# Nanobody substitutions against BAF

The target is BAF nuclear assembly factor 1 from Osteoglossocephalai.

Target sequence: MSSTSQKHKDFVAEPMGEKKVTALAGIGDALGKRLEDKGFDKAYVVLGQFLVLKKDEELFRDWLKDTCSANSKQQGDCYGCLREWCDSFL

Starting nanobody, numbered sequentially along the chain: EVQLVESGGGQVETGGSLRLSCQASGSDFSALFMAWFRQRPGKEREFVATITPVGGSTTYGSSVKGRFTISRDNAKSTVYLQMNSLKPEDTAVYYCYAVDVLVESWGQGTQVTVSS

Predicted complex (target, then binder):
Amino acid sequence: MSSTSQKHKDFVAEPMGEKKVTALAGIGDALGKRLEDKGFDKAYVVLGQFLVLKKDEELFRDWLKDTCSANSKQQGDCYGCLREWCDSFL
Amino acid sequence: EVQLVESGGGQVETGGSLRLSCQASGSDFSALFMAWFRQRPGKEREFVATITPVGGSTTYGSSVKGRFTISRDNAKSTVYLQMNSLKPEDTAVYYCYAVDVLVESWGQGTQVTVSS
């Protein structure tokens, strides 16, 4: 039994290309809008942020909280999604 | 490959200001996430500030928020760190860092020393 969402599975199954930020697990329309307002409209821009923070879980989760008011579950879902994508494609 | 060269370090008194510069070459600067990290004596390298390639969104470490400002000039392929209200605990080697999906690079570092 997996706790991983379908959104997570879909995201990590292929290169992210030009997907919207809302393609990331944990990032729905409300958080996506807040991220877009700050210049993070594509998933790959959020990936860039994840990488520049050296994939540090605590820094990335704090950034999400500060930037789009993500709760702990949303932070963890997005972090895990990006980490697994990076493990598969980087 | 991206090469990064920092400048602007030096010695300054508590409460003073310094501006660090980092010039990048060898890649499309406009596509790079740029950051500053620092390594204080006896500590691990820690995050200071980052700026996105498009839109210029900035993020700061909690110990420098409100005192430091990161900026970029894409025409000059340069990122800056304006450091105000400096404290002795800001004494460190400051490193420029650049990343995108295919590129990761560190500068050699520049020493900042804040005297009492």

All structures and binding effects described here are computed predictions, not measurements.

## CDR1 and the helix around target Val52

Step 1. True or false: the F33W variant and the starting design, the first baseline, are predicted to bind about equally?

Result: True, and the baseline stays. Binder Phe33, in CDR1, lies against target Val45, Gly48, Gln49 and Val52. Tryptophan keeps all but the Gln49 contact, so its larger ring seems to fit without adding anything.

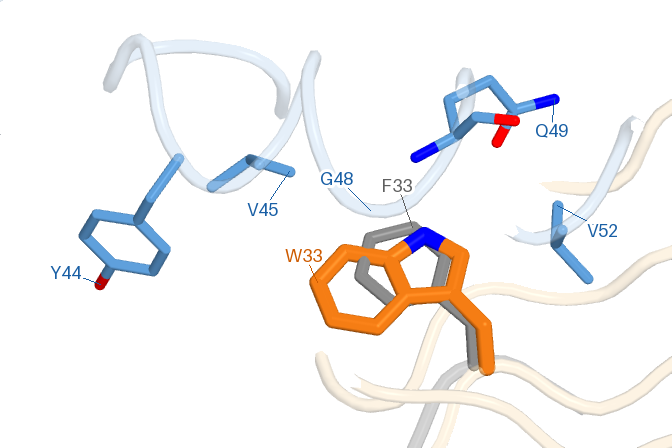
F33W beside target Val45, Gly48 and Val52, with the old side chain gray, the new one orange and target residues blue. The close-ups each come from a single predicted structure, whose polar contacts are dashed; some don't hold up in repeat predictions, and the text doesn't count them.

Step 2. What does F33R do to predicted target engagement?

Result: It probably weakens it greatly. No reliable bound structure emerges. The likely difficulty is a charged side chain on the largely nonpolar patch that the ring covered.

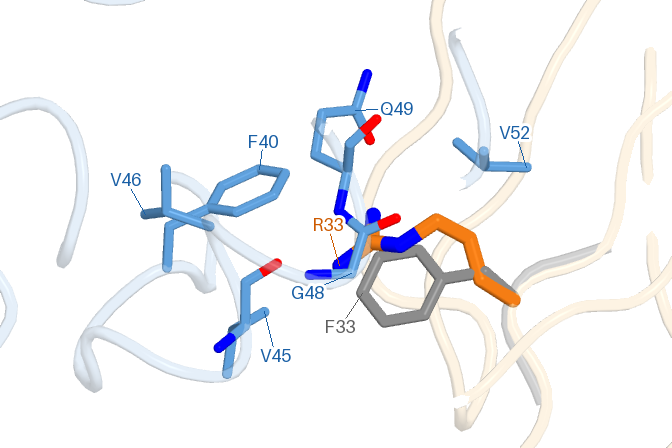
F33R, laid onto the baseline pose, near target Val45, Gln49 and Val52.

Step 3. Suppose A35M and Y97W are both present. Is the binder predicted to be poorer?

Result: Yes, far poorer. In the baseline, binder Ala35 grazes target Val52, and Tyr97 in CDR3 rests on target Val52 and Lys54. The variant cannot be placed reliably. Both substitutions add bulk, suggesting crowding, but this step cannot separate them.

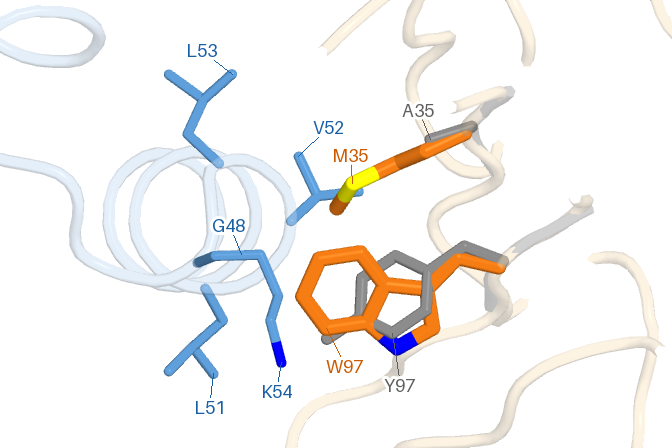
Y97W and A35M, laid onto the baseline pose, near target Val52 and Lys54.

Step 4. True or false: F33Y leaves predicted binding about unchanged?

Result: False; it is weaker. Tyrosine keeps the phenylalanine's contacts and adds a hydrogen bond to the backbone of target Val45. That bond may not repay the cost of taking the hydroxyl out of water.

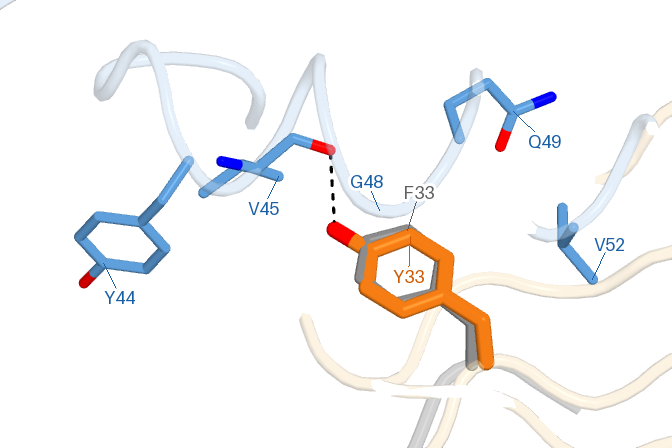
F33Y beside target Val45, Gly48, Gln49 and Val52.

## Across the CDR loops

Step 5. How do A31R, G56S, S57T and E104A together affect predicted engagement?

Result: They probably weaken it sharply. Binder Glu104 loses its salt bridge to target Lys54. Where Ser57 in CDR2 sat against target Phe40, threonine only brushes Lys38, Phe40 and Trp63. Binder Ser56 skims target Lys38, position 31 still has no steady partner, and Leu102 gains contact with target Leu90. The losses may matter, but no single substitution can be blamed.

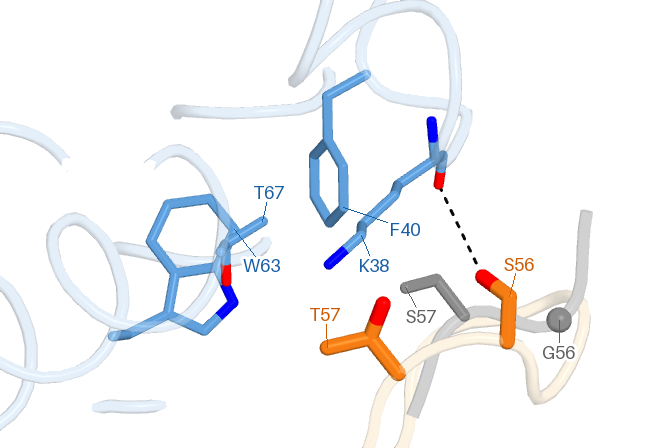
S57T and G56S near target Lys38, Phe40 and Trp63.

Step 6. With F33L, S57I, V101P and E104H, is the binder expected to be poorer?

Result: Yes, much poorer. No dependable complex is predicted. The set removes the binder's ring at 33 and its acid facing target Lys54, alters the contact with target Phe40 and puts a rigid proline in CDR3. Any of these could contribute.

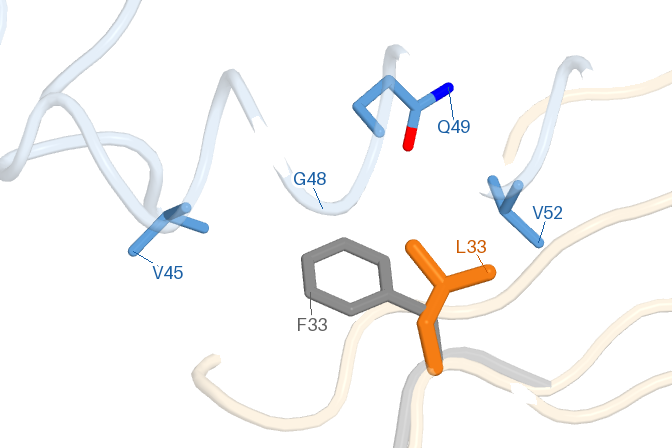
F33L, laid onto the baseline pose, near target Val45, Gly48 and Val52.

Step 7. True or false: a variant with F33M, T59I, Y97P and D100S matches the baseline in predicted binding?

Result: False; it is far weaker, with no trustworthy placement. The binder gives up its rings at 33 and 97, the Thr59 hydroxyl that bonded to target Trp63, and Asp100, which grazed target Leu51. Their separate effects are unknown.

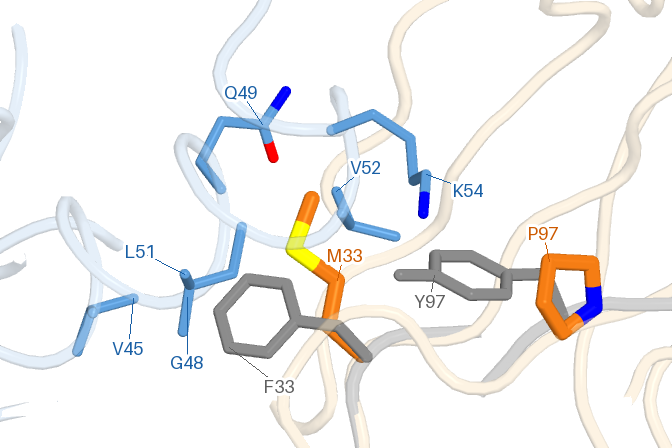
F33M and Y97P, laid onto the baseline pose, near target Val45, Val52 and Lys54.

Step 8. What is the predicted consequence of Y97W alone?

Result: Engagement is probably much weaker. Again the complex is uncertain, so Y97W suffices for a loss like that in step 3. Tryptophan may not fit the space tyrosine fills against target Val52 and Lys54.

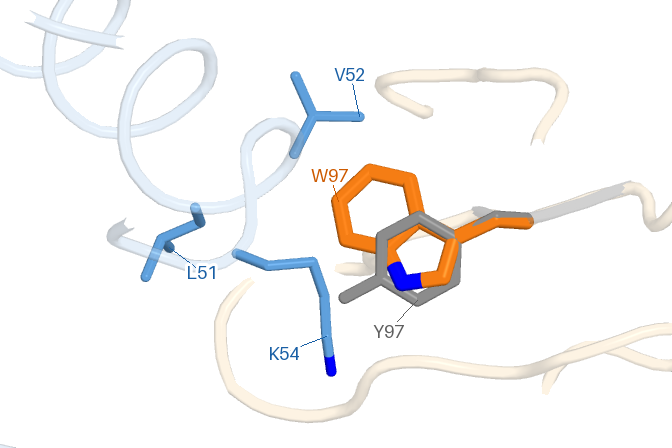
Y97W, laid onto the baseline pose, near target Leu51, Val52 and Lys54.

Step 9. Suppose the binder carries T50S and D100E. Does predicted binding suffer?

Result: Yes, severely. No bound arrangement is reliable. Binder Thr50 loses a methyl group where it meets target Val52, while the acid at 100, near target Leu51, lengthens. Either modest change could be responsible.

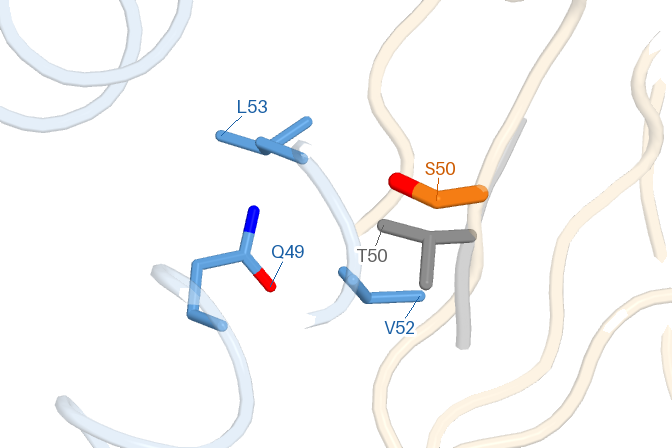
T50S near target Gln49, Val52 and Leu53.

## CDR3 and the edge of CDR2

Step 10. True or false: V101Y is predicted to bind about as well as the baseline?

Result: False; it binds less well. Binder Val101 lightly touches target Leu47, Leu51 and Leu90, while tyrosine only skims Tyr44 and Leu51. Target Phe40 trades binder Ser57 for Phe33, and binder Leu102 meets target Leu90. The ring seems to shift the interface without finding a snug seat.

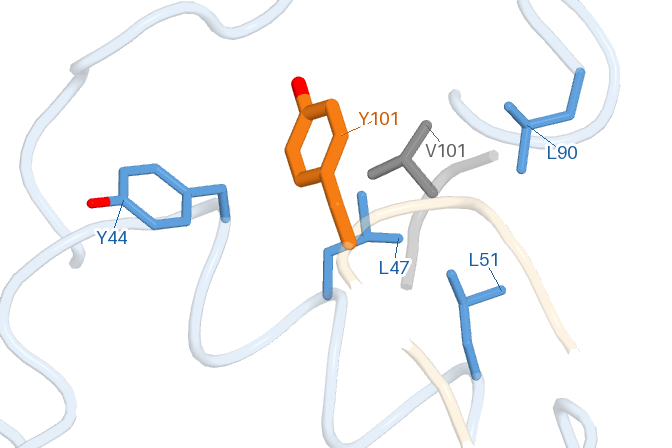
V101Y near target Tyr44, Leu47, Leu51 and Leu90.

Step 11. What does V101T mean for predicted engagement?

Result: It is probably far weaker. Threonine retains only a slight contact with target Leu51, although binder Leu102 reaches target Leu90. These small shifts do not explain so large a drop.

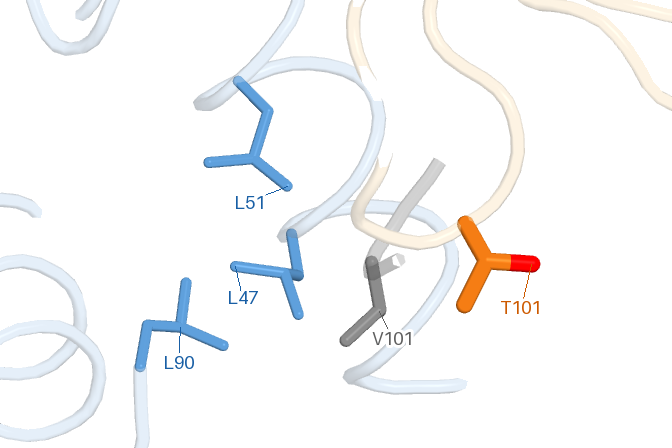
V101T near target Leu47, Leu51 and Leu90.

Step 12. Would S57P make a poorer binder in the predictions?

Result: Yes. Proline keeps the serine's contact with target Phe40 and adds Lys38. The contacts do not account for the loss, though proline may constrain CDR2 unfavorably.

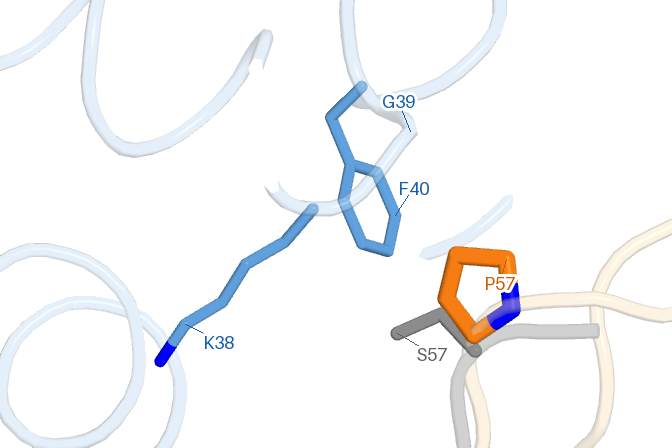
S57P beside target Lys38, Gly39 and Phe40.

Step 13. True or false: V99L makes little difference to predicted binding?

Result: False; the variant binds better and becomes the baseline. Binder Val99 lay against target Leu51 and Val52, whereas leucine meets Gly48 and Leu51. Its extra reach plausibly fills space over the glycine, which has no side chain. Binder Leu102 also gains target Leu90, while Phe33 loses target Val52.

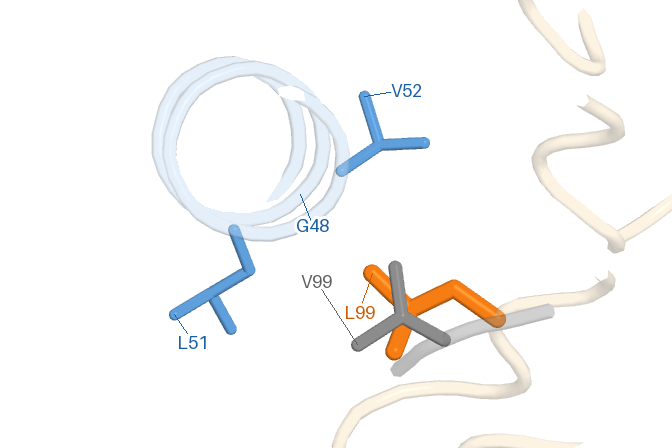
V99L beside target Gly48, Leu51 and Val52.

Step 14. How does Y97R change predicted engagement?

Result: It probably weakens it greatly, leaving no credible pose. Arginine removes the ring against target Val52 and brings positive charge near target Lys54. Together with Y97W, this suggests that both shape and chemistry matter here.

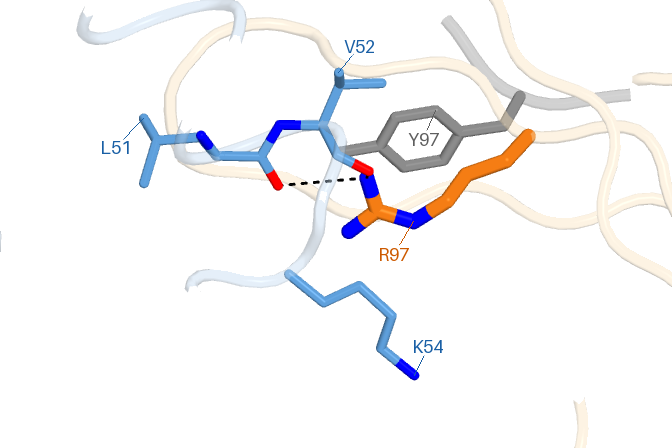
Y97R near target Leu51, Val52 and Lys54.

## The face from target Phe40 to Trp63

Step 15. Suppose F33S, T59F, L99R and E104Y arrive together. Is the binder predicted to be poorer?

Result: No, it is better, and this set enters the baseline. Binder Thr59, in this baseline bonded to target Gln49 and touching Trp63, becomes a ring against target Leu53, Asp62 and Trp63. Binder Ser33 contacts only target Val52. Arg99 leaves target Gly48 for Leu51 and Val52, presumably using its hydrocarbon stem. Tyr104 gives up the salt bridge to target Lys54.

Binder Val101 also settles against target Leu51 and Leu90, while Leu102 loses its close fit there. Broader packing at 59 may help, but no substitution is isolated. In this combination, neither the ring at 33 nor the salt bridge is needed.

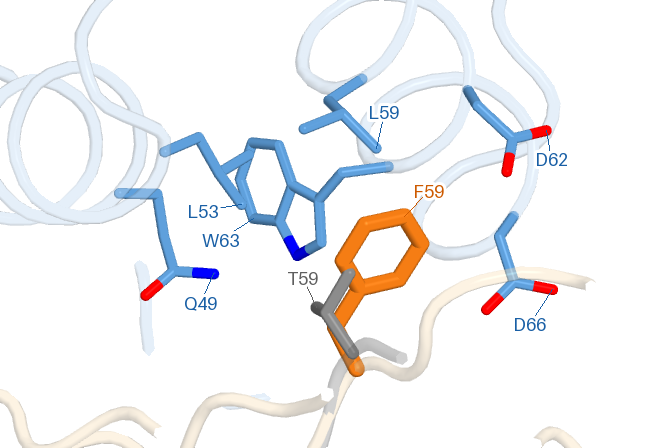
T59F beside target Leu53, Asp62 and Trp63.

Step 16. True or false: T50V and the baseline are predicted to bind about equally?

Result: False; the variant is far weaker. Valine still meets target Val52, but binder Val101 loses target Leu90. Since valine nearly matches threonine in shape, the hydroxyl may matter, although the contacts show no role for it.

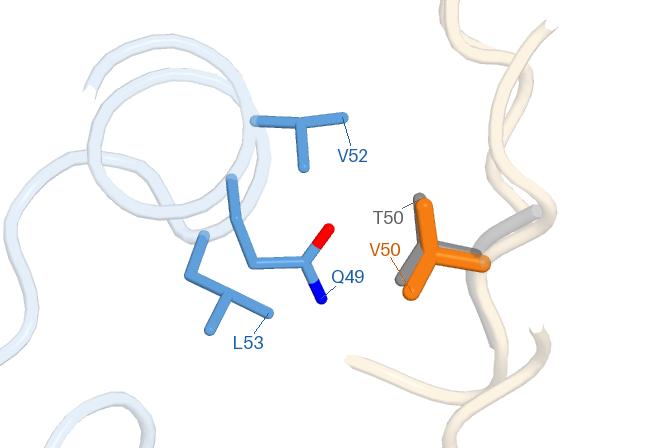
T50V near target Gln49, Val52 and Leu53.

Step 17. What follows for predicted engagement from S57N with R99K?

Result: It is probably much weaker, and the complex cannot be modelled reliably. Binder Ser57 had touched target Phe40, and Arg99 target Leu51 and Val52. Lysine keeps the charge but lacks arginine's flat end group.

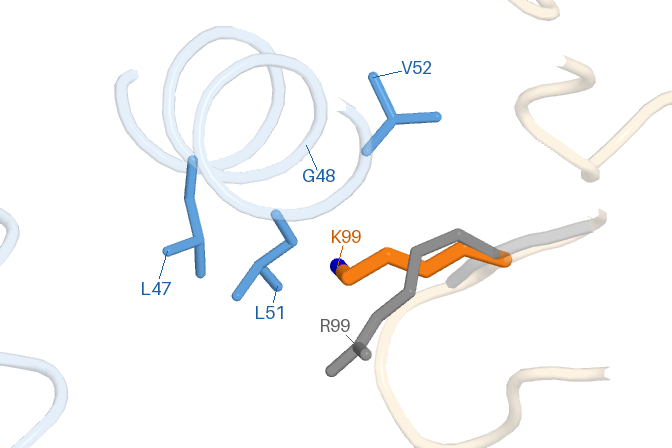
R99K, laid onto the baseline pose, near target Leu51 and Val52.

Step 18. With S57N alone, is the binder expected to be poorer?

Result: No, it is about as good, and the baseline stays. Asparagine keeps target Phe40 and adds a hydrogen bond to the backbone of target Lys38, with no evident gain. This points to R99K, alone or through the pairing, as the cause in step 17.

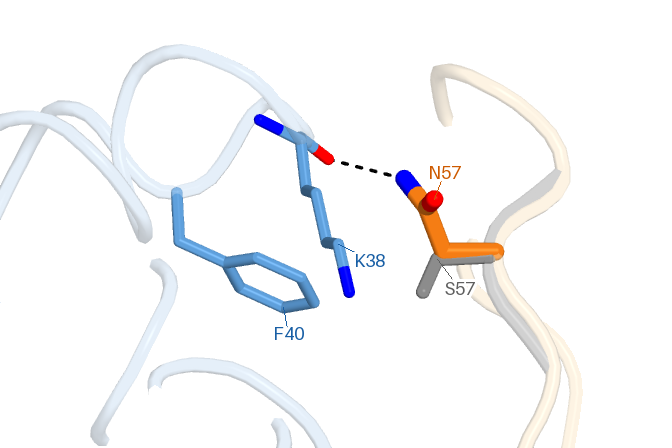
S57N beside target Lys38 and Phe40.

Step 19. True or false: V101N with L102I leaves predicted binding about the same?

Result: False; the variant binds better, and both substitutions are kept. Binder Asn101 holds target Leu51, exchanges Leu90 for Leu47 and hydrogen-bonds to the backbone of target Tyr44. Ile102 loses the leucine's faint contact with target Leu90. The new bond may anchor CDR3, but neither substitution is tested alone.

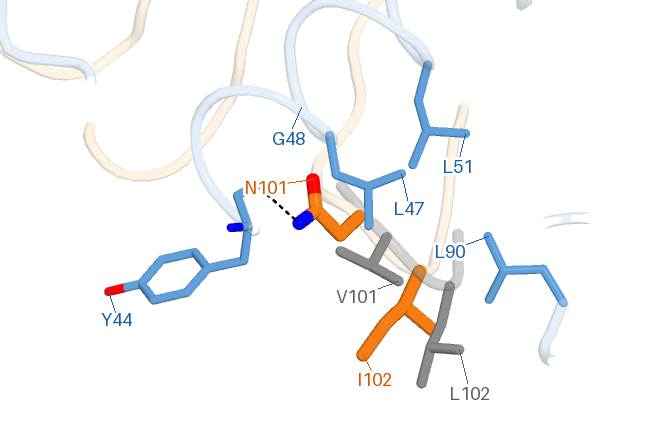
V101N and L102I near target Tyr44, Leu47, Leu51 and Leu90.

## What this target wants

The best design comes from step 19 and is predicted to bind far better than the start. It carries F33S, T59F, V99R (by way of leucine), V101N, L102I and E104Y.

Final sequence: EVQLVESGGGQVETGGSLRLSCQASGSDFSALSMAWFRQRPGKEREFVATITPVGGSTFYGSSVKGRFTISRDNAKSTVYLQMNSLKPEDTAVYYCYARDNIVYSWGQGTQVTVSS

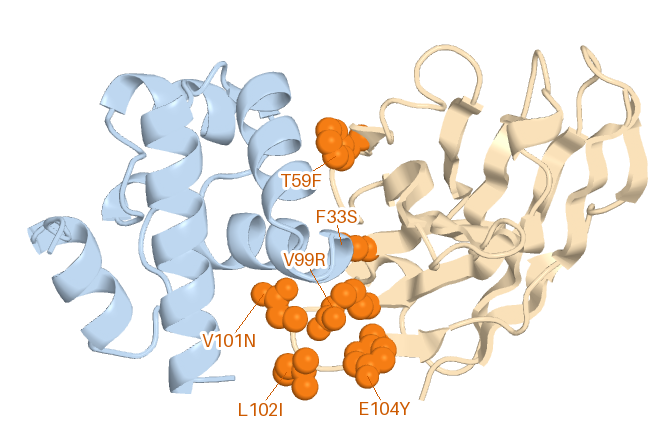
The final complex, with the target pale blue, the binder pale orange and side chains that differ from the start as orange spheres.

The predictions favor covering the target's nonpolar helical face around Leu51, Val52 and Leu53. Binder Ser33, Thr50, Tyr97 and Arg99 surround target Val52. Keep threonine at 50 and tyrosine at 97. At 99, leucine improves on valine, and arginine suits the final combination. Asn101, accompanied by Ile102, offers both packing on target Leu47 and Leu51 and a backbone hydrogen bond.

Aromatic side chains carry much of the remaining modelled interface. Binder Phe47 and Phe59 cover target Leu53, with Phe59 reaching Trp63, while Phe37, Tyr97 and Trp106 flank target Lys54. Small polar residues at binder 52 and 57 meet target Phe40, and binder Lys65 forms a salt bridge with target Asp66. Of these, positions 37, 47, 52, 65 and 106 are never varied.

In the backgrounds tried, the predictions disfavor arginine or tyrosine at binder position 33, valine at 50, proline at 57, tryptophan or arginine at 97, threonine or tyrosine at 101, and probably lysine at 99. An added hydrogen bond or a look-alike side chain is no assurance of better predicted binding.